# Reading a nanobody interface, one change at a time

## The surface being covered

The surface in front of us belongs to a bacterial DUF6966 domain-containing protein. Its middle is mostly greasy and flat: Met61 and Gly62 in a loop, with Tyr24, Val26 and Ile27 on a neighbouring helix. Around that lies a more polar rim, made of Asn65 and Asp66, then Asp72, Asn73 and His75. Trp68 sits toward one side, near the charged pair Glu88 and Arg91.

Target sequence: MILRETTDILREIELLLESCKVGYAVIPKKYREELEKLSSDDSSGNQSVLSEIKRNMFAGMGSLNDVWISEDNGHVVKDEVSVNKELERLRNKLRQILENY

The binder is a nanobody, a single antibody domain that reaches its target mainly through three loops, CDR1, CDR2 and CDR3. Its residues are numbered straight along the chain shown, not by an antibody scheme.

Starting binder sequence: QVQLQESGGGLVAAGGSLRLSCAASGNTSSINAMGWYRQAPGKERELVASINIRGSTDYADSVKGRFTISRDNAKNTVYLAMASLKPEDTAVYYCAAVDLNNYTESSDTYSPKIYWGQGTQVTVSS

Backbone model:
């Protein structure tokens, strides 16, 4: 449940950021791929990746919390308000899932 | 390419105040967050405070209530107001800026591009 939900949210974030040419997209892609490789094998390995996501995507400078989509930041965006509203929704959903873990 | 120019460090008595400044120049439109790290002798460099382009701030527990980070977006400058300084705050303070659009792939890892200032010494005497 939590692994599939986390993987799905990471994919949604990955695709949103890629559609806007946001370089940060490589990070949710990396973690999604790591979880997909481990989903059948190792509960300890999955727990390690989830903990790393929590640390690296939600704490410190350069985390997902610092991501903002805009043409001024070099991104390709048609509706800046709409894409950032979706990013905030996904960011909060991922944060909430990882806090309950 | 981003360049960071720091100022404001120095020697101050315990209980005193200092204000650090860091001005960013160059391709500053790529910067998502700016902040301050510090490194005391024999210790690892640690985050002190950060502020991002949305105005969200983060502080180390050891400085909460005493330090305030702020940003002047028109000047691409961040400030660290340090009050109630303690000898434990003695360190080299480094300005940092992060670019979340450029990632350096090394082996199987991704690292954001981080620009560093030269560092400014803050010394708090007892």
């Amino acid at each position: 449940m939590i692994l599939r939900e986390t993987t799905d949210i990471l994919r949604e974030i990955e695709l949103l950021l890629e559609s806007c040419k946001v370089g940060y997209a490589v990070i949710p892609k990396k973690y999604r791929e790591e979880l997909e490789k481990l989903s059948s094998d190792d509960s300890s390995g999955n727990q390690s990746v989830l903990s790393e996501i929590k640390r690296n995507m939600f704490a410190g400078m350069g985390s997902l919390n610092d991501v903002w989509i805009s043409e001024d930041n070099g991104h390709v965006v048609k509706d800046e308000v709409s894409v950032n509203k979706e990013l905030e929704r996904l960011r909060n959903k991922l944060r909430q899932i990882l806090e309950n873990y | 390419q981003v360049q960071l120019q720091e100022s404001g460090g120095g020697l101050v008595a315990a209980g005193g105040s200092l204000r650090l400044s860091c001005a960013a120049s160059g391709n500053t439109s790529s910067i998502n967050a700016m902040g301050w790290y510090r490194q005391a002798p024999g210790k690892e460099r640690e985050l002190v405070a950060s502020i991002n382009i949305r105005g969200s701030t983060d502080y180390a527990d050891s400085v909460k209530g005493r330090f305030t980070i702020s940003r002047d977006n028109a000047k691409n400058t961040v400030y660290l107001a340090m009050a109630s300084l303690k000898p434990e705050d003695t360190a080299v303070y480094y300005c940092a800026a992060v670019d979340l659009n450029n990632y350096t792939e090394s082996s199987d890892t991704y690292s954001p591009k981080i620009y560093w200032g030269q560092g400014t010494q803050v010394t708090v005497s007892s």

All the structures here are computed models, and every shift in binding is a prediction, not a measurement.

In the starting model, CDR3 covers the greasy middle. Binder Leu100 sits against Gly62, Asp66 and Val67, Tyr103 and Tyr110 lie along the Tyr24 helix, and Val98 covers Met61. Binder Asn32, Asn52 and Asn101 hydrogen-bond to the polar rim, while Arg54 forms a salt bridge with target Glu88. This is our first parent.

## CDR2 and the near side of CDR1

The first mutant is Ser50Asp + Asn52Gly, two changes in CDR2. It is expected to be a weaker binder, so the parent stays. In the parent, Ser50 rests against target Met61, and Asn52 hydrogen-bonds to Asp66 and to the backbone of Asn65. In the mutant, the model no longer places either residue reliably. Glycine has no side chain to make the Asn52 bonds, which probably hurts, but the two changes came together and their shares can't be separated.

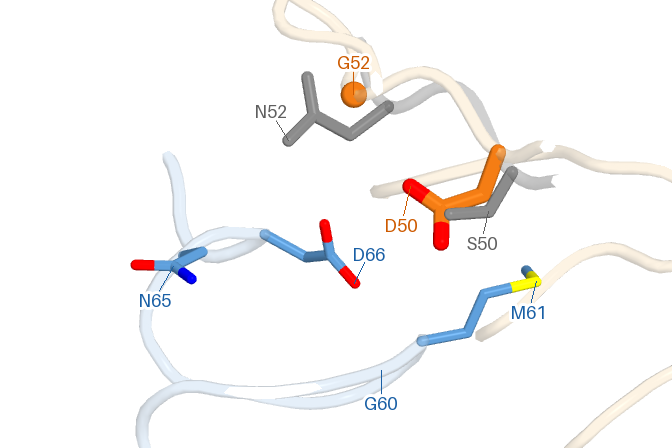
Ser50Asp + Asn52Gly near target Gly60, Met61, Asn65 and Asp66, with the old side chains gray, the new ones orange and the target's residues blue. Dashes in these pictures mark polar contacts in a single prediction; the text follows the consensus of the predictions, so the two can differ.

Next is Ser29Tyr, in CDR1. This mutant ranks level with the parent, and the change is not kept. Serine only grazes target Asp72 and Asn73, whereas tyrosine lies against Asn73 and Gly74. The added contact is real in the model, but it sits at the edge of the interface and seems to buy little.

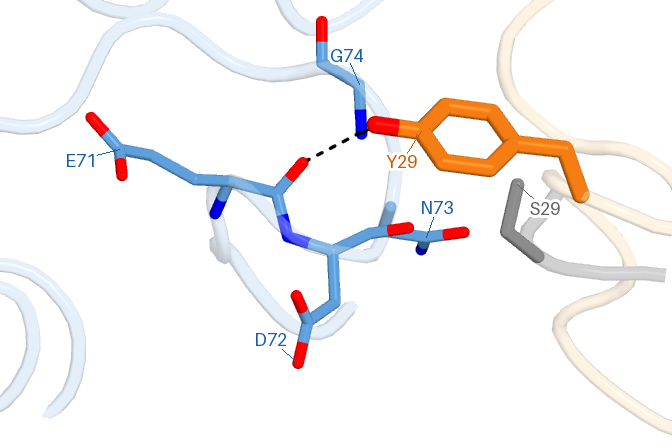
Ser29Tyr beside target Glu71, Asp72, Asn73 and Gly74.

Now a pair: Ser29Lys in CDR1 + Leu100Ile in CDR3. The prediction is again about even, and the parent is unchanged. Lys29 touches Asp72 and Asn73 as lightly as serine did. Ile100 keeps the backbone-to-backbone hydrogen bond with target Tyr24 and its contact with Val67, but gives up Gly62 and Asp66. Leucine and isoleucine are equally greasy and equal in size, which may be why so little moves, though a small gain and a small loss could also be cancelling out.

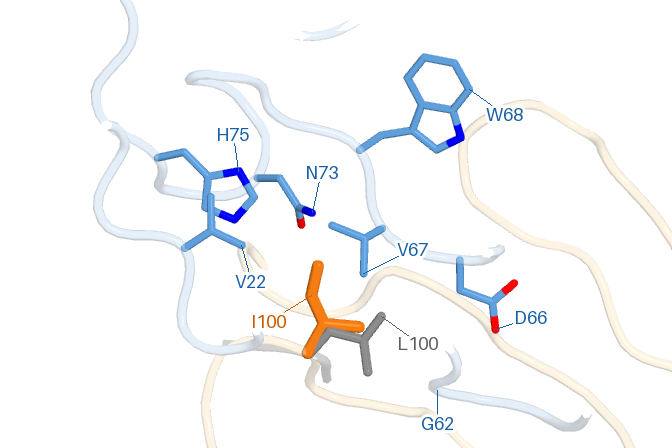
Leu100Ile near target Val22, Gly62, Asp66, Val67, Trp68, Asn73 and His75.

Asn32Arg is a single change in CDR1. The mutant ranks worse, and the parent stays. Asn32 lies against target Asp66 and hydrogen-bonds to its backbone; Arg32 has no dependable position in the model. Opposite charges might suggest that arginine would suit Asp66, but it is also far longer than asparagine, and its bulk is the likelier problem.

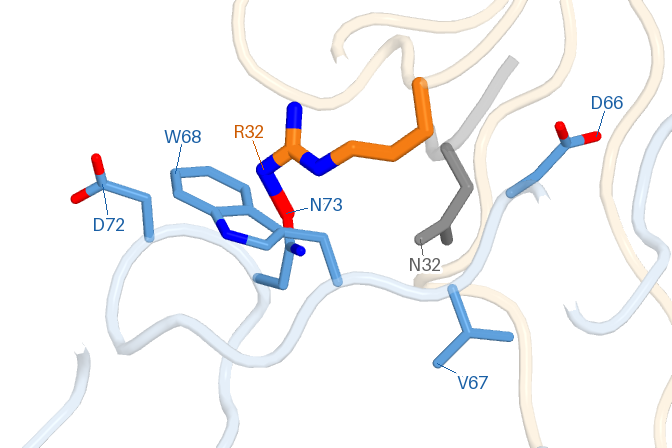
Asn32Arg near target Asp66, Val67, Trp68, Asp72 and Asn73.

## CDR3 over the greasy middle

Val98Ile adds one carbon to a CDR3 side chain. The mutant is predicted to bind about as well as the parent, which is retained. Both side chains cover target Met61 and Gly62, and binder Ser29 picks up a hydrogen bond to the backbone of Asp72. One greasy side chain has replaced another of nearly the same size, so a level result is no surprise.

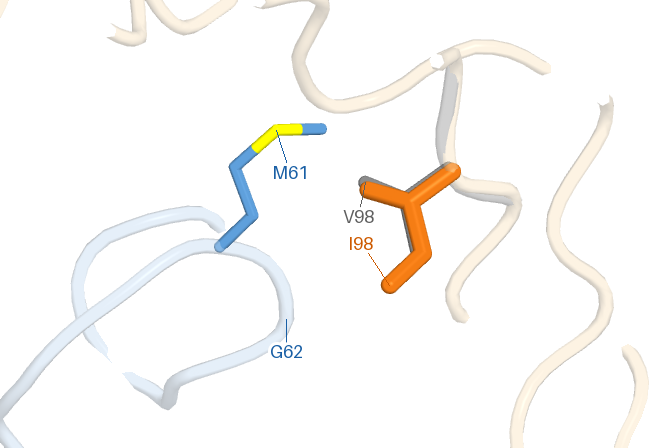
Val98Ile over target Met61 and Gly62.

Tyr103Trp swaps one large aromatic side chain for another, further along CDR3. It too ranks about even, and is not carried forward. Tyr103 lies along target Gly23, Tyr24, Val26 and Ile27; Trp103 settles on Val22 and Gly23 instead. Around it, Asn101 loses its hydrogen bond to the backbone of Asn73 and Tyr110 loses Lys30, while Ser30, Asn32 and Leu100 all gain contacts with Asn73. Losses and gains appear to balance.

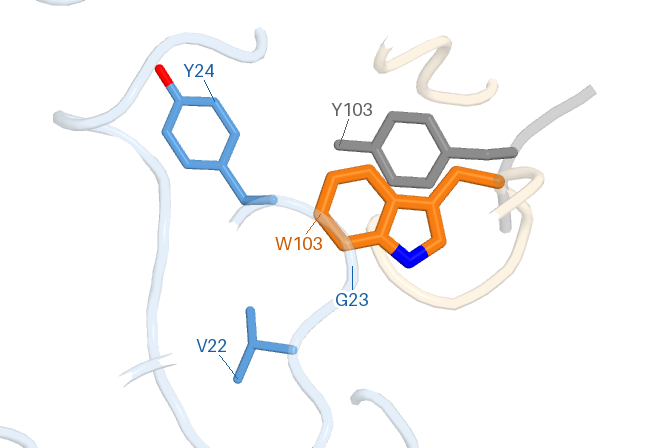
Tyr103Trp near target Val22, Gly23 and Tyr24, with the old binder laid onto the new pose.

## Around Met61, Gly62 and Tyr24

Met34Thr is a change at the inner end of CDR1. This mutant is expected to be a stronger binder, and it becomes the new parent. Yet the contacts hardly show why: both side chains only brush target Met61, and nearby Ala96 even loses its contact with that residue. The benefit may lie within the nanobody itself, but the model doesn't establish that.

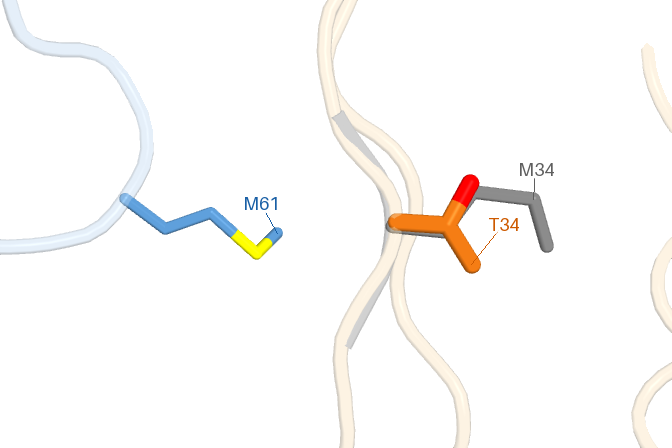
Met34Thr near target Met61.

With Thr34 in place, the next mutant is Leu100Val. It ranks worse, so the parent holds. Val100 keeps the backbone hydrogen bond with target Tyr24 and still touches Tyr24 and Gly62, but trades Asp66 for Val67. Asn32 gains contact with Asp66, and Tyr110 loses Val26. Valine is one carbon shorter than leucine, so it probably fills this spot less well.

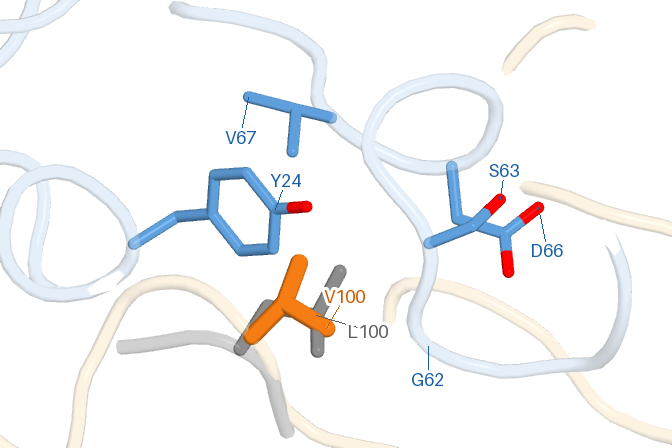
Leu100Val near target Tyr24, Gly62, Ser63, Asp66 and Val67.

Ala33Pro in CDR1 + Tyr103His in CDR3 come as a pair. This mutant is predicted to be a far weaker binder, and neither change is kept. Pro33 actually touches more than Ala33 did, adding target Met61 and Gly62 to Asp66. His103 keeps only Gly23, losing Tyr24, Val26 and Ile27. Tryptophan gave up those same three without a penalty, so their loss can't be the whole story. Histidine is smaller and more polar than either tyrosine or tryptophan, which may matter, but proline's share is unknown.

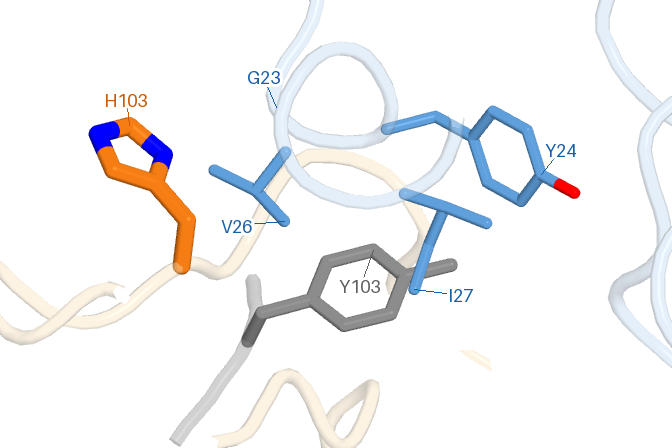
Tyr103His near target Gly23, Tyr24, Val26 and Ile27.

Leu100Ile returns, this time alone and beside Thr34. Now the mutant ranks worse, and the parent stays. Ile100 loses both its contact with target Tyr24 and the backbone hydrogen bond to it, gains Val67, and holds on to Gly62 and Asp66. Tyr110 also loses Lys30. Since the two side chains match in size and greasiness, shape is the likely difference. Why the earlier pair came out level isn't settled by the contacts.

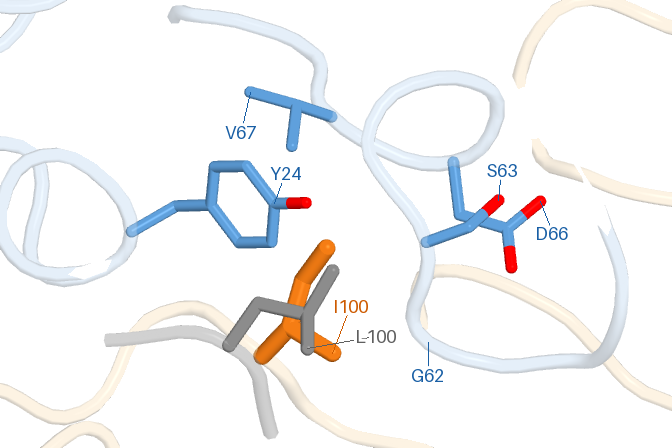
Leu100Ile in the Thr34 parent, near target Tyr24, Gly62, Ser63, Asp66 and Val67.

Thr34Tyr + Asn101Arg joins a CDR1 change to a CDR3 change. The pair is expected to bind more weakly, and the parent is kept. Tyr34 grazes target Met61 just as Thr34 did. Asn101, however, had hydrogen bonds to Asn73, to its backbone and to His75, and Arg101 makes none of them. Leu100 also loses its backbone bond and contact with Tyr24, and Tyr103 loses Ile27. New contacts from Asn32 to Asn73 and from Tyr110 to Tyr24 don't make up the difference. The lost Asn101 bonds are a plausible cause, not a proven one.

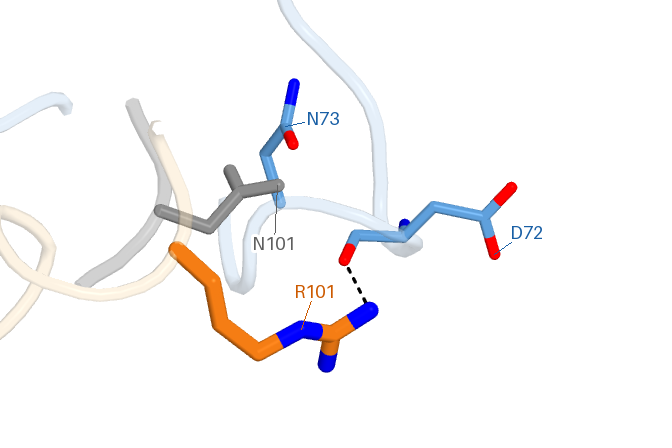
Asn101Arg near target Asp72 and Asn73, with the old binder laid onto the new pose.

Gly35Ser, at the end of CDR1, adds a small polar side chain. This mutant ranks worse, and the change is dropped. Position 35 itself only skims target Met61 before and after. Its neighbours shift more: Leu47 and Ser50 lose Met61, while Ile114 gains it. Even a small side chain may crowd a spot where glycine has none.

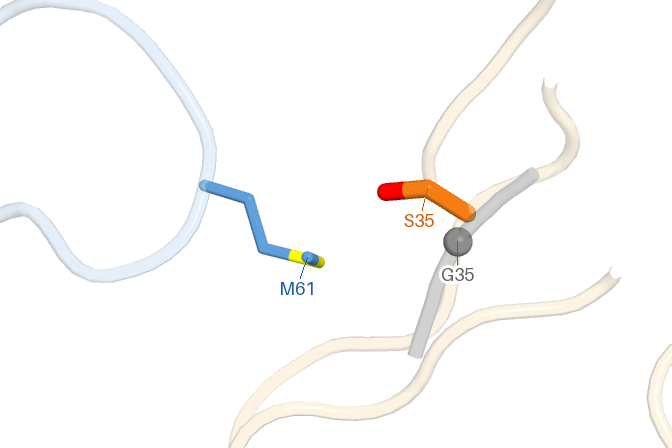
Gly35Ser near target Met61.

Leu100Arg puts a positive charge at the middle of CDR3. It is predicted to bind far more weakly, and the parent remains. Arg100 turns to target Asp72 and Asn73, with a hydrogen bond to the backbone of Asp72. In exchange, the backbone bond with Tyr24 and the contacts with Tyr24, Gly62 and Asp66 disappear. Asn101 loses its bonds to His75 and to the backbone of Asn73, and Asn52 loses contact with Asp66. A charged side chain is likely a poor stand-in for a greasy one here.

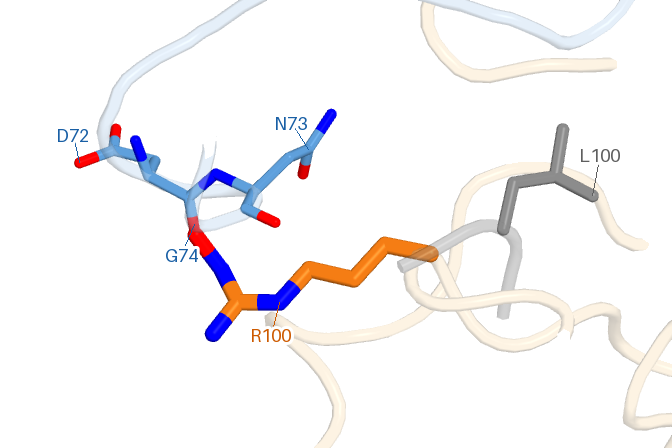
Leu100Arg near target Asp72, Asn73 and Gly74, with the old binder laid onto the new pose.

Ser50Lys in CDR2 + Leu100Asn in CDR3 is another pair. This mutant also ranks far below the parent, which carries on. On paper, Lys50 does well: it forms a salt bridge with target Asp66, hydrogen-bonds to the backbone of Gly60 and touches Gly60 and Met61. Asn100, though, keeps only Gly62 and loses the backbone bond with Tyr24. Asparagine is polar and smaller than leucine, which fits the drop, but lysine's part in it can't be ruled out.

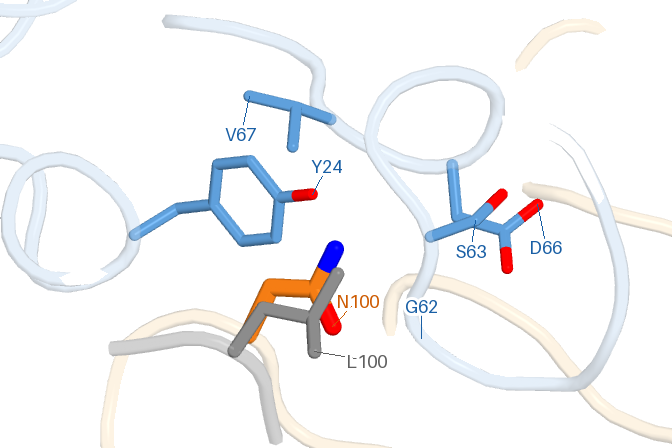
Leu100Asn near target Tyr24, Gly62, Ser63, Asp66 and Val67.

## The Asn73 edge

Ser30Gln lengthens a polar side chain in CDR1. The mutant ranks better and becomes the parent, now carrying Gln30 and Thr34. Gln30 itself only skims target Asn73, as Ser30 did. The gains are next door: the backbone of Ser29 and the side chain of Asn32 each form a hydrogen bond to Asn73. Those bonds may account for the improvement, though the link is indirect.

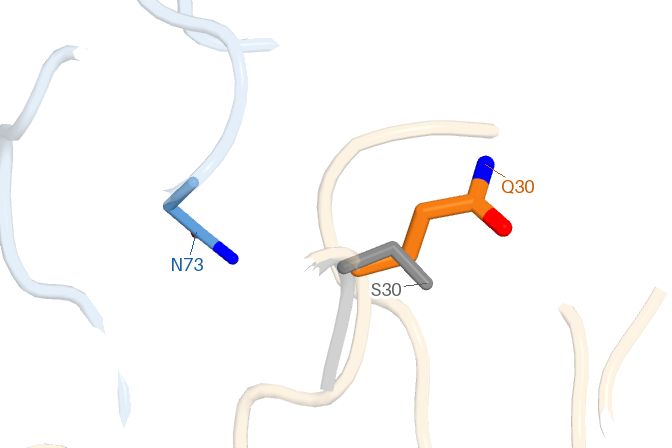
Ser30Gln near target Asn73.

## Met61 again, from CDR1 and CDR3

Thr34Met puts the original methionine back, now beside Gln30. This mutant is expected to be a weaker binder, so Thr34 stays. Met34 brushes target Met61 no more firmly than threonine did. Ala96 regains Met61, Glu105 forms a salt bridge with target Lys29, and the backbone of Ser107 hydrogen-bonds to Lys30. Against that, Ser29 and Asn32 lose their bonds to Asn73, and Leu47 loses Gly60. The contacts point both ways, but threonine has now come out ahead of methionine in two different parents.

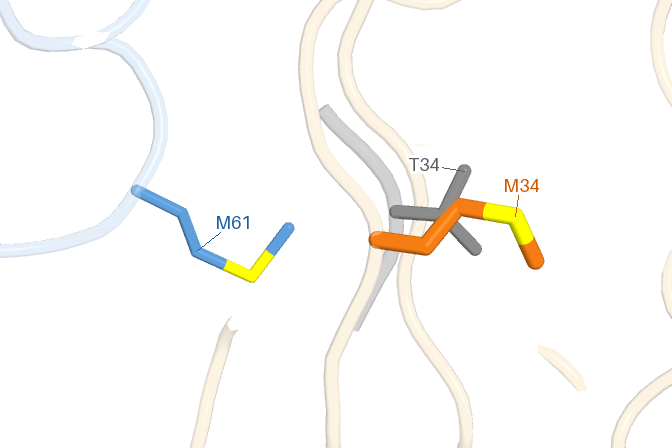
Thr34Met near target Met61.

Val98Trp places a very large side chain in CDR3. It ranks far worse, and the parent stands. Val98 covers target Met61 and Gly62; with Trp98, the model gives no trustworthy placement there. Isoleucine, only slightly larger than valine, was tolerated, so the likely trouble is sheer size.

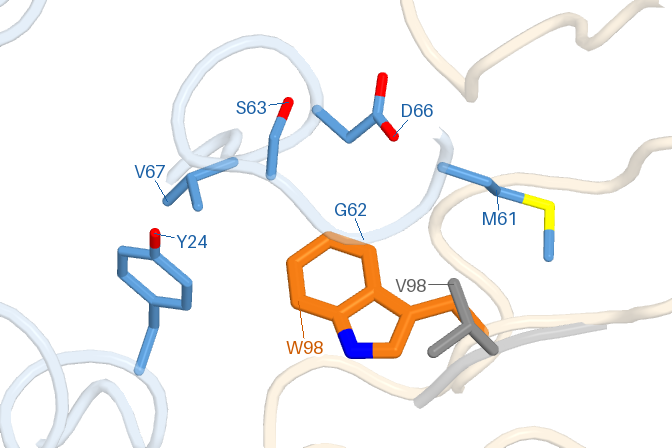
Val98Trp near target Tyr24, Met61, Gly62, Ser63, Asp66 and Val67.

## The far stretch of CDR3

Ser107Glu adds a negative charge late in CDR3. The mutant ranks level with the parent, and the change is not kept. Neither side chain has a lasting contact with the target, which fits the flat result.

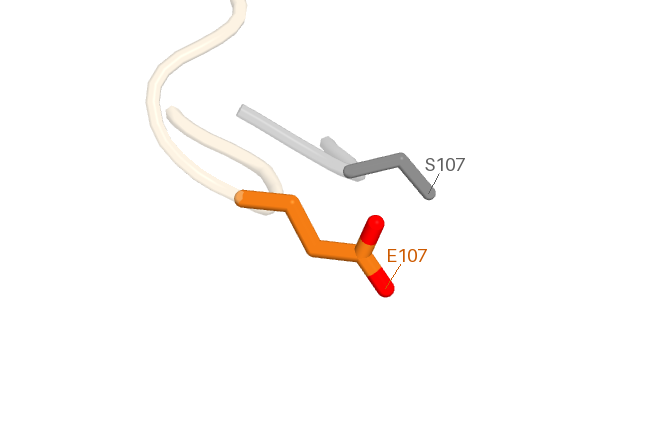
Ser107Glu, with no target residue close enough to be drawn.

Ser107Glu + Asp108Gly keeps that glutamate and changes its neighbour as well. This pair is predicted to be a stronger binder, and both changes are carried forward. Glu107 still has no steady contact, and position 108 only skims target Lys30 before and after. Because Ser107Glu alone made no difference in this same parent, the gain depends on Asp108Gly, either by itself or together with Glu107. The contacts don't explain it.

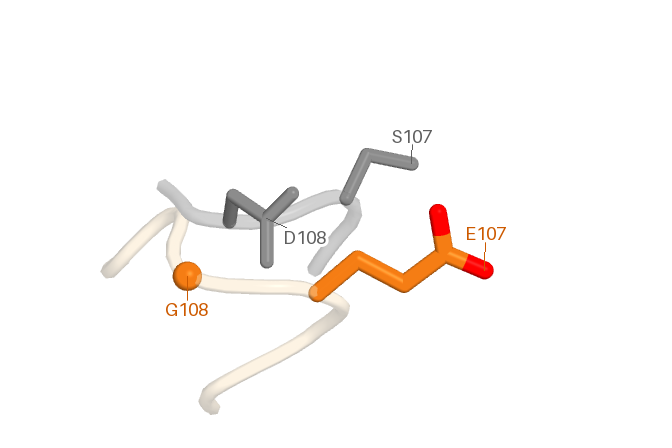
Ser107Glu + Asp108Gly, with no target residue close enough to be drawn.

That mutant is the best of the series. It carries Ser30Gln, Met34Thr, Ser107Glu and Asp108Gly, and is expected to be a far stronger binder than the starting nanobody.

Best binder sequence: QVQLQESGGGLVAAGGSLRLSCAASGNTSQINATGWYRQAPGKERELVASINIRGSTDYADSVKGRFTISRDNAKNTVYLAMASLKPEDTAVYYCAAVDLNNYTESEGTYSPKIYWGQGTQVTVSS

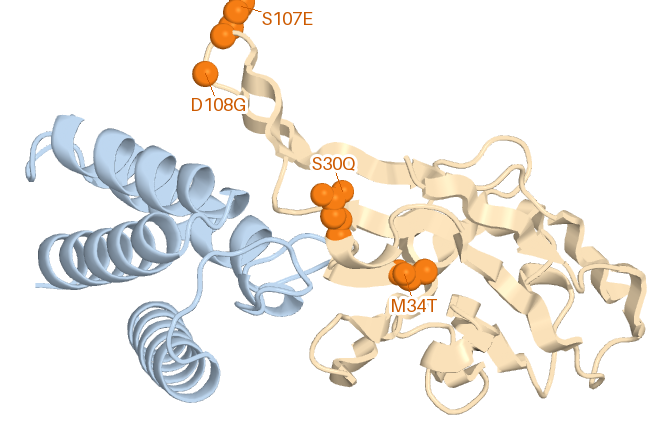
The whole complex, with the target pale blue, the binder pale orange and the side chains that differ from the start shown as orange spheres.

## What this target wants from a binder

The predictions favor a greasy centre with a polar rim. At binder position 100, leucine is the best supported choice against target Tyr24, Gly62 and Asp66. Valine ranks worse, isoleucine is level at best, and arginine does far worse, as does asparagine in a pair. At position 98, facing Met61 and Gly62, a modest greasy side chain such as valine or isoleucine is favored, and tryptophan is to be avoided. Position 103 appears to want a large aromatic: tyrosine and tryptophan rank alike, while histidine fell badly, though alongside a proline change.

On the rim, asparagine does much of the work. Asn32 is worth keeping over arginine near Asp66 and Asn73. Asn52 and Asn101 hydrogen-bond to Asn65 and Asp66, and to Asn73 and His75; replacing either went with weaker predicted binding, but only in pairs. Arg54, with its salt bridge to Glu88, was never varied, so its value is inferred from contacts alone.

Some favored changes hardly touch the target at all. Threonine at 34, glutamine at 30, and glycine at 108 alongside glutamate at 107 all belong to the best design, and glycine at 35 is better left alone. So the predictions favor protecting the central contacts first, then testing quiet positions nearby, without assuming that a new contact, or even a new salt bridge, means stronger binding.